Designing a minibinder for an ABM domain-containing protein

The target is an ABM domain-containing protein from Actinomycetota, possibly a single domain of it: MAFATLMQDPGADMAEAKDLAERKYGEQGSSRTGVSIALTGQGAGAITVTSMWDSTDDCFAGRAAIFGDTEVQAYIAANNQVGVQFGLSRVRNEVGNCEGAYAVAAVATATDHSDEAVAEVSQHIERIFLSQGINGARMVQMIAAGENTGSYVNLFYCDSVDSYFAASQAAWADSGFTSASQRIGASIVDRLISRML

The starting binder: SAQAQRVRELRIRIKYYMRLLESPEELTDFEIKVMAEAYINAQDALRELEEETGEDTSELRRRIEERFWSIAREGGYEERARELVR

The two are predicted to dock like this:
Amino acid sequence: MAFATLMQDPGADMAEAKDLAERKYGEQGSSRTGVSIALTGQGAGAITVTSMWDSTDDCFAGRAAIFGDTEVQAYIAANNQVGVQFGLSRVRNEVGNCEGAYAVAAVATATDHSDEAVAEVSQHIERIFLSQGINGARMVQMIAAGENTGSYVNLFYCDSVDSYFAASQAAWADSGFTSASQRIGASIVDRLISRML
Amino acid sequence: SAQAQRVRELRIRIKYYMRLLESPEELTDFEIKVMAEAYINAQDALRELEEETGEDTSELRRRIEERFWSIAREGGYEERARELVR
Repeated sequence: MAFATLMQDPGADMAEAKDLAERKYGEQGSSRTGVSIALTGQGAGAITVTSMWDSTDDCFAGRAAIFGDTEVQAYIAANNQVGVQFGLSRVRNEVGNCEGAYAVAAVATATDHSDEAVAEVSQHIERIFLSQGINGARMVQMIAAGENTGSYVNLFYCDSVDSYFAASQAAWADSGFTSASQRIGASIVDRLISRML
Repeated sequence: SAQAQRVRELRIRIKYYMRLLESPEELTDFEIKVMAEAYINAQDALRELEEETGEDTSELRRRIEERFWSIAREGGYEERARELVR
């Protein structure tokens, strides 16, 4: 399953951006479409569309059809879109319900990429983060990012950013989570917070 | 030119900060900090734009100030906002 992100210059009407993305991505076969506004980082204020596809071929076919759509083209032109950035990842695991008011993206590198390592870390994420009130987490691994290929993004879906920070603190105080993280060579390199629209 | 590129980058950043300030309907403690940073950065970027181009940004700066204090008051964060932006 492929996970794609498209960062784009926000339109004048964020509700319109959400409605258009959900309709057009859904029509082309995205199984889950999300729209968010970045709250932190250099791209703060930008809108990102996330989508999930059965395959990378389906993702690229859908992208071509969406950007060829006249309603989408009209929206892009009306909003003078700038700063478009596309990212493609493989979904490695999901726990809980990946919906909420916020998504916190924890970007990490790791040296062990095995399914066993992913399953072990995901079990600790589920045990700790969901018990602390986090709705769900999606682990994706970047496929086409140049030097960043193979890096991970853990997307934590929550209704309170304070709850995320409390859960993160609990995880890094937990010997099971820290041992598993050390064993796989995990290193957090960035953290970005977005509001889901 | 280098100036034209700087001006273009400033206009993009101002647009992003304005989108942030227009995005909340109800604030949280986390979001008032985000909004205060956006407010400060927008004012700084508008001042820099005025320095680079001679353009009068006073109306836009007033609109952004009104928006920021409006959302801070409606969310019950006015005291916190004063501390954040001094």

Every structure and binding outcome described here is computed, and none is measured.

Q: The starting binder is the first parent. What happens with P24→S/E26→H/T28→S in a loop, made together with F30→L in helix 2?

A: The result is a large predicted loss, with no reliable placement on the target. In the parent, the loop residues make little contact, while F30 nestles against target L39, V161 and I193. A smaller leucine may fill that hydrophobic patch poorly, but any of the edits could be responsible. The parent stays.

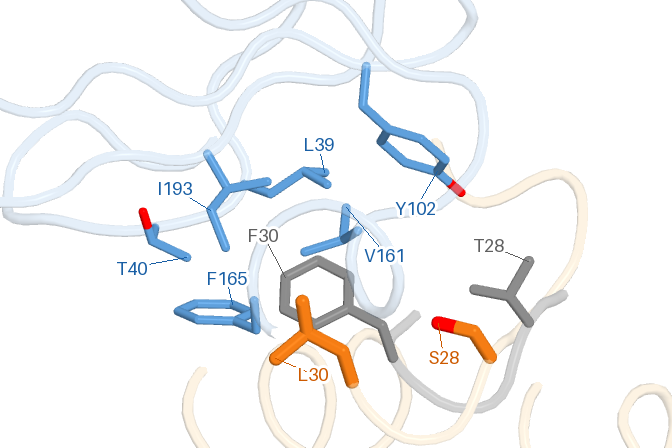
F30→L and T28→S near target L39, Y102, V161 and I193, with old side chains gray, new ones orange and target residues blue. In every panel, a dashed line is a polar contact in that particular model; a bond that most other predictions lack is treated as absent in the text.

Q: What does F30→Y do alone?

A: Computed binding goes down sharply, and the complex becomes uncertain. Tyrosine adds only a hydroxyl, but among target L39, V161 and I193 that polar group probably lacks room or a hydrogen-bond partner. F30 is kept.

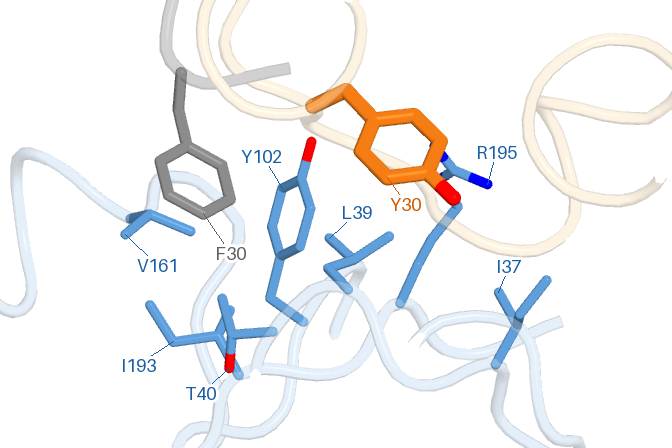
F30→Y laid onto the parent's pose, near target L39, V161 and I193.

Q: How does I12→W/K15→R/E22→A/S23→W fare, along helix 1 and the loop after it?

A: It is predicted to bind far more weakly and finds no convincing position. In the parent, I12 touches target V82, K15 pairs with target D9, E22 grazes target M14, and S23 meets M14 and hydrogen-bonds to target R195. The bulky tryptophans may crowd the interface, though no edit is tested separately. All are discarded.

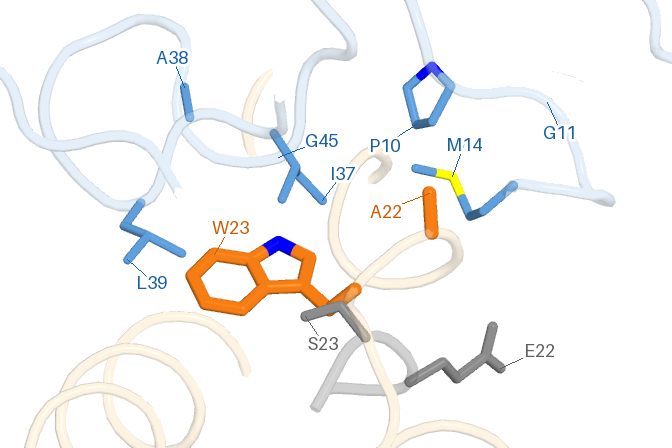
S23→W and E22→A near target M14, I37 and L39.

Q: What about R19→Y/E31→Q, with an edit in each of the first two helices?

A: Predicted affinity is much lower, and no dependable complex emerges. The parent's R19 lies against target P10 and hydrogen-bonds to the backbone of target G11. Its E31 rests on and hydrogen-bonds to target Y102, and forms a salt bridge with target R195. Glutamine cannot supply that charge, and tyrosine lacks arginine's flexibility, so either could matter. The parent is unchanged.

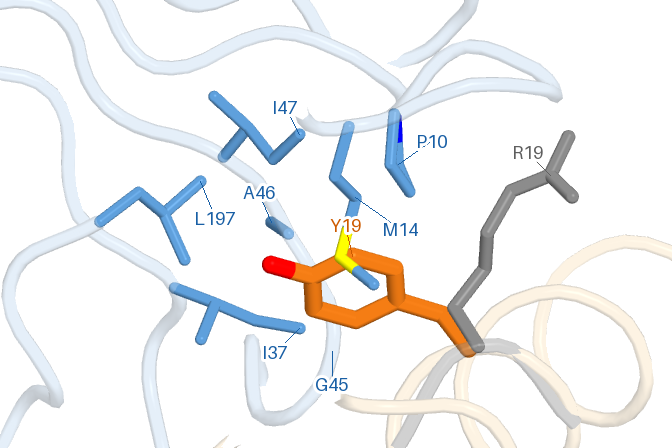
R19→Y laid onto the parent's pose, near target P10, M14, I37 and I47.

Q: What comes of K15→I in helix 1?

A: This step brings a predicted gain. Lysine's salt bridge with target D9 gives way to a nonpolar contact between isoleucine and target P10. Binder R19 gains a hydrogen bond to the backbone of target G45 and now lies along target I37 and I47, while S23 loses its contacts. A better-seated helix seems to outweigh the lost ion pair. This design becomes the parent.

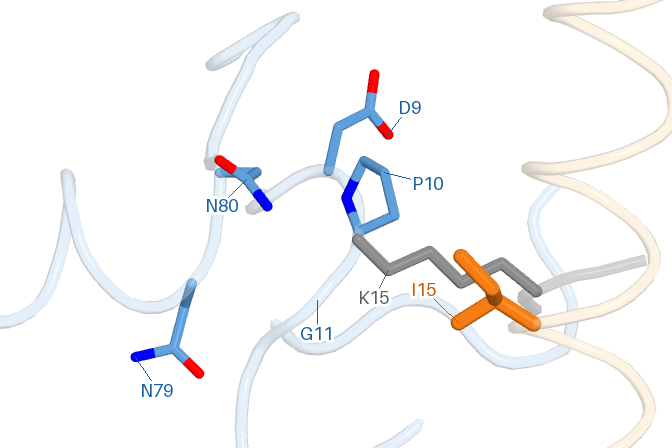
K15→I near target D9, P10 and G11.

Q: How does R19→D/E31→M compare with the new parent?

A: Predicted binding is far weaker, with the binder's position unresolved. Aspartate is short and cannot donate R19's hydrogen bond to the target's G45 carbonyl. Methionine cannot form E31's salt bridge with target R195. The two effects cannot be separated, and neither edit is kept.

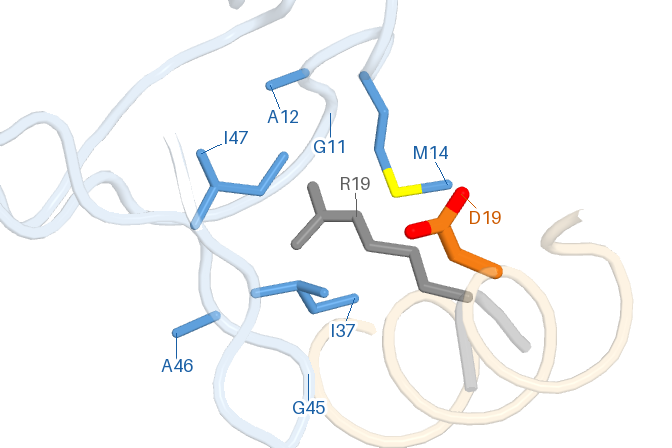
R19→D laid onto the parent's pose, near target I37, G45 and I47.

Q: And E31→I by itself?

A: Computed binding drops steeply, leaving no trustworthy arrangement. Isoleucine might still touch target Y102, but it can neither hydrogen-bond to it nor pair with target R195. With position 31 now isolated, the carboxylate looks important. E31 stays.

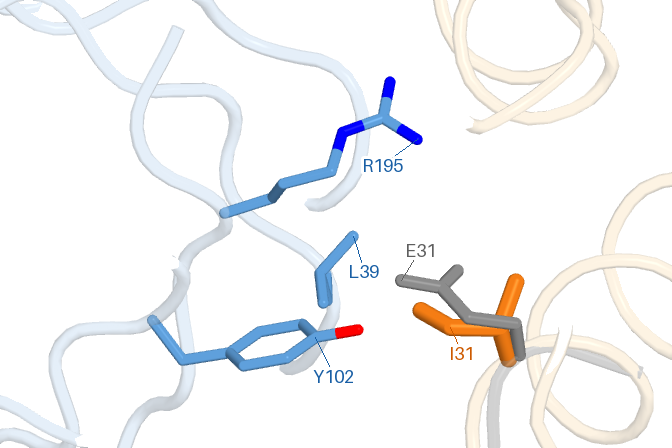
E31→I near target L39, Y102 and R195.

Q: What follows from I15→V/Y16→F/R19→D/L20→P, all in helix 1?

A: The variant shows a large predicted loss and cannot be docked with confidence. Phenylalanine lacks the hydroxyl with which Y16 can bond to target D9, and aspartate again replaces the long R19. Proline tends to break helices, and here it replaces a leucine lying against target I37, L39, A44 and G45. With several plausible causes, the whole set is dropped.

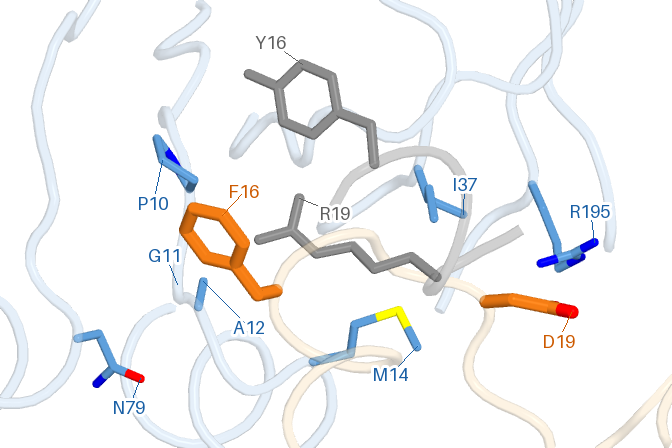
Y16→F and R19→D laid onto the parent's pose, near target P10, G11, M14 and I37.

Q: What does Y16→R do at the same helix face?

A: The binder is predicted to bind more tightly. Tyrosine hydrogen-bonds to target D9 and covers target A44, G45 and A46. Arginine still covers G45 and A46 and forms a salt bridge with D9, as R19 now does too. Binder E22 gains contact with target M14, while I15 leaves target P10. A long, positive side chain appears to suit this flat stretch beside an acid. R16 is carried forward.

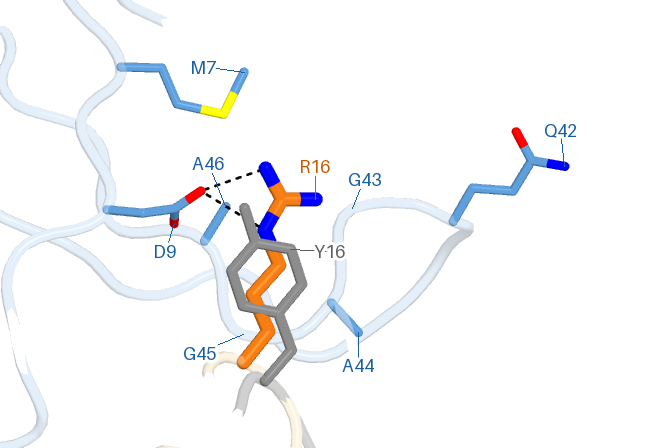
Y16→R near target D9, A44, G45 and A46.

Q: How does R19→K/E22→Q fare?

A: Predicted affinity is about the same. Lysine gives up arginine's salt bridge with target D9 and its contacts with target I37 and I47, but hydrogen-bonds to the backbone at target P10 and G11 as well as G45. Q22 only brushes target M14, while binder I12, I15 and R16 pick up contacts. The trades seem to cancel, and the parent stays.

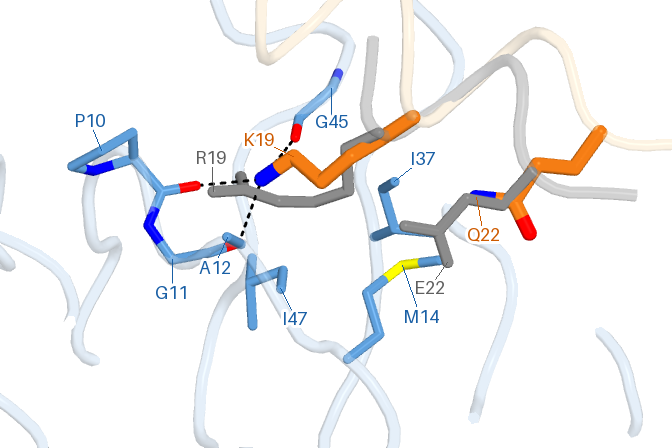
R19→K and E22→Q near target P10, G11, M14 and G45.

Q: What happens with R16→P/F30→V?

A: Computed binding falls a long way, and no clear binding mode remains. Proline probably distorts helix 1 and cannot reach target D9 as arginine does. Valine is likely too small to replace F30 against target L39, Y102, V161 and I193. Either could suffice, and both are discarded.

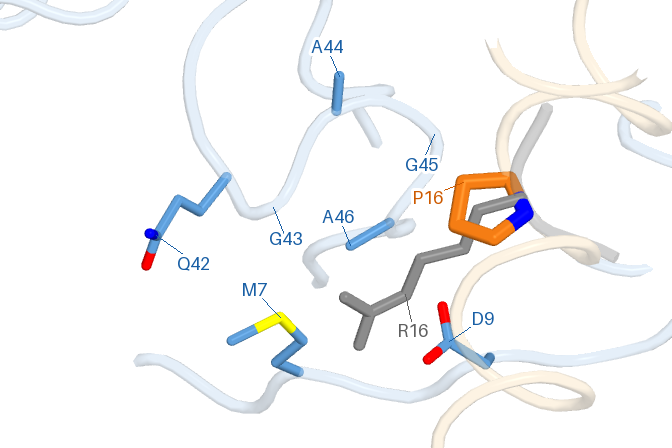
R16→P laid onto the parent's pose, near target D9, G45 and A46.

Q: What about S23→P in the loop, together with R63→E in helix 3?

A: Predicted binding is stronger. Neither position holds a lasting contact with the target before or after, so contacts do not explain the result. Proline might stiffen the loop between the binding helices, but its share is unknown. Both edits enter the parent.

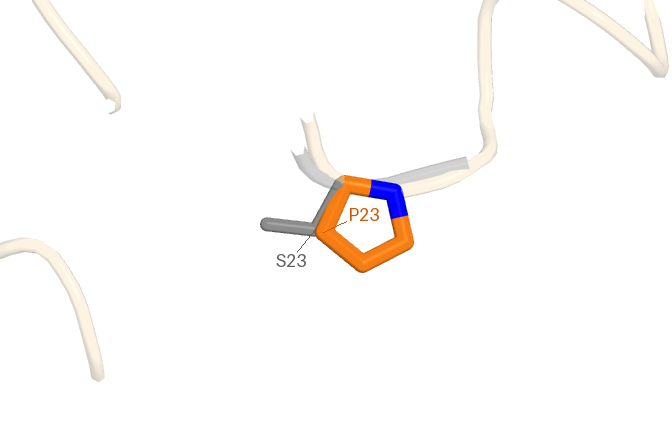
S23→P, with no target residue close enough to be drawn.

Q: What is the effect of R16→I?

A: Predicted affinity is far lower, and the binder has no settled placement. In this parent, R16 lies over target G45 and A46 without the earlier D9 salt bridge, so that pairing is not an evident explanation. Isoleucine, branched close to the backbone, may fit this surface worse than the longer arginine or tyrosine. R16 remains.

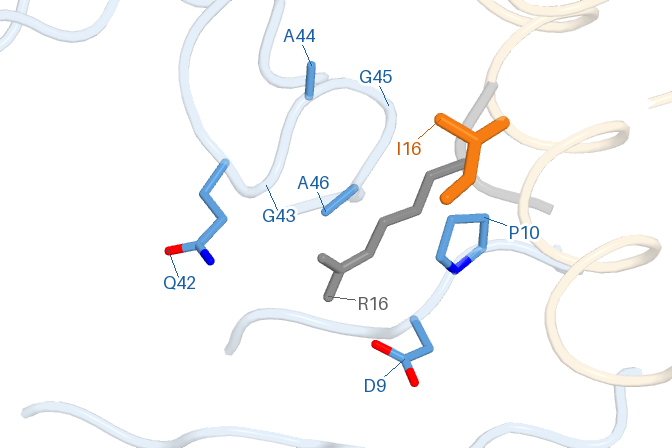
R16→I near target D9, G45 and A46.

Q: How does M18→K/R19→K/A42→L/E63→R fare, spread over three helices?

A: Computed binding goes up. Of these positions, only 19 steadily touches the target. Lysine keeps arginine's hydrogen bonds to the backbone of target G11 and G45 and its contacts with target I37 and I47, and trades target M14 for A12. Binder P24 also settles against target R195. R19→K brought no predicted gain alongside E22→Q, so it cannot simply take the credit. All the edits are kept, returning position 63 to arginine.

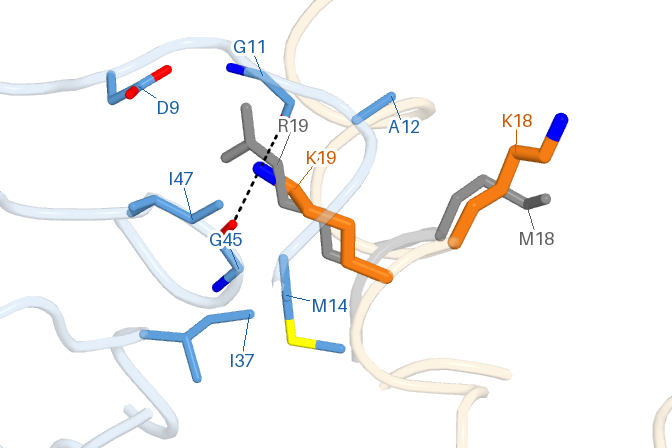
R19→K and M18→K near target G11, A12, I37, G45 and I47.

Q: What does P24→D do in the loop?

A: This binder is predicted to bind much more weakly. Proline rests against target R195, and although an acid might seem a natural partner for arginine, aspartate makes no lasting target contact. The ring's fit, or its restraint of the loop, probably matters more than charge. P24 stays.

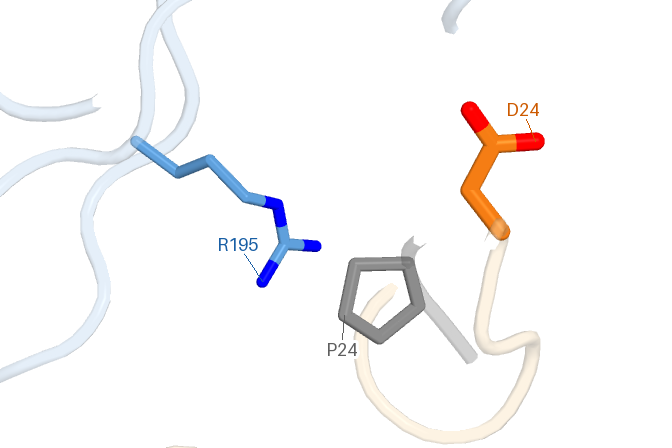
P24→D near target R195.

Q: What comes of K19→Y?

A: The step gives a large predicted loss. Tyrosine hydrogen-bonds to the backbone of target G11 and A12 and touches target M14, but gives up lysine's bond to G45 and its contacts with I37 and I47. Binder I15 also loses target A12, though R16 gains target A44. The ring seems unable to follow lysine's path between the target's loop and strands. K19 is retained.

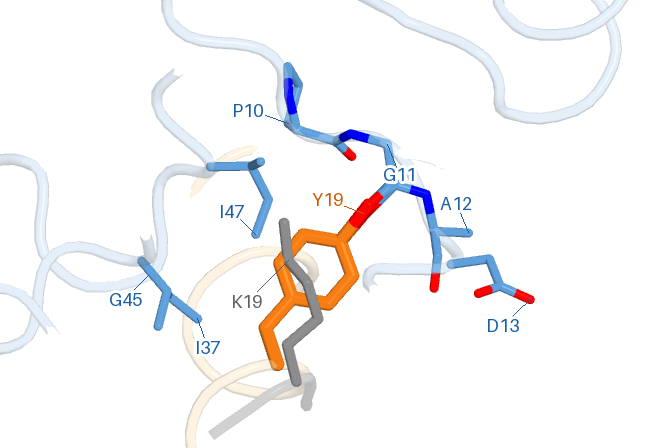
K19→Y near target G11, A12, I37, G45 and I47.

Q: And R16→G?

A: Predicted binding is weaker, though the loss is smaller than with isoleucine. Glycine barely reaches target A44 and G45, where arginine covers G45 and A46. Binder Y17 and L20 gain contacts with target A44 and L39 respectively, but I15 and K19 lose target A12, and K19 loses its bond to G11. Without the side chain, the helix appears to shift. The parent stays.

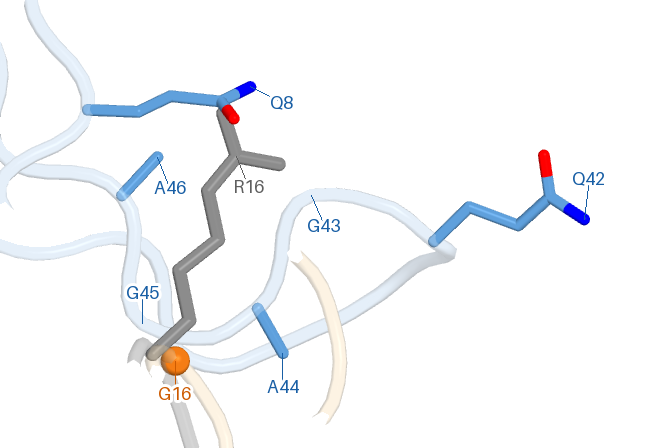
R16→G near target A44, G45 and A46.

The best design overall is that parent, carrying K15→I/Y16→R/M18→K/R19→K/S23→P/A42→L. Its modelled interface is confident, and it is predicted to bind far more tightly than the start.

Its sequence: SAQAQRVRELRIRIIRYKKLLEPPEELTDFEIKVMAEAYINLQDALRELEEETGEDTSELRRRIEERFWSIAREGGYEERARELVR

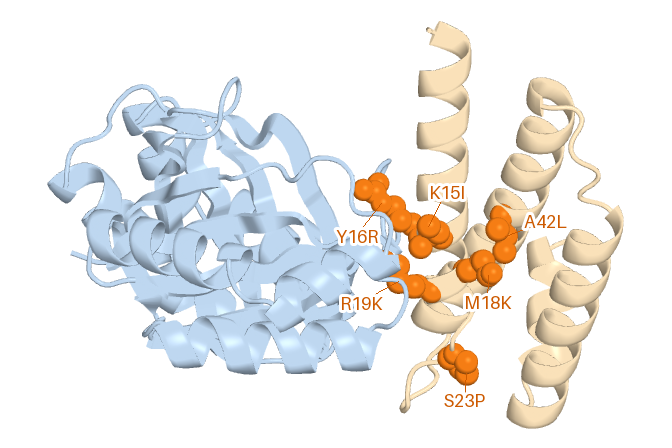
The whole final complex, with the target pale blue, the binder pale orange and side chains that differ from the start as orange spheres.

On helix 1, the predictions favor isoleucine at binder position 15, beside the target's P10 to A12 loop, and arginine at 16, over target G45 and A46. Position 19 suits lysine or arginine, long enough to lie along target I37 and I47 while donating hydrogen bonds to the backbone of G11 and G45. Binder I12 and L20 add hydrophobic contacts, though neither is tested alone.

Beyond that helix, the predictions favor binder P24 against target R195, F30 in the patch around target L39, V161 and I193, and E31 bonded to target Y102 and R195. The untested V34 also touches target L39. Edits to avoid include isoleucine or glycine at 16, tyrosine at 19 or 30, and aspartate at 24. Every variant that replaces F30 or the acid at 31 shows a large predicted loss.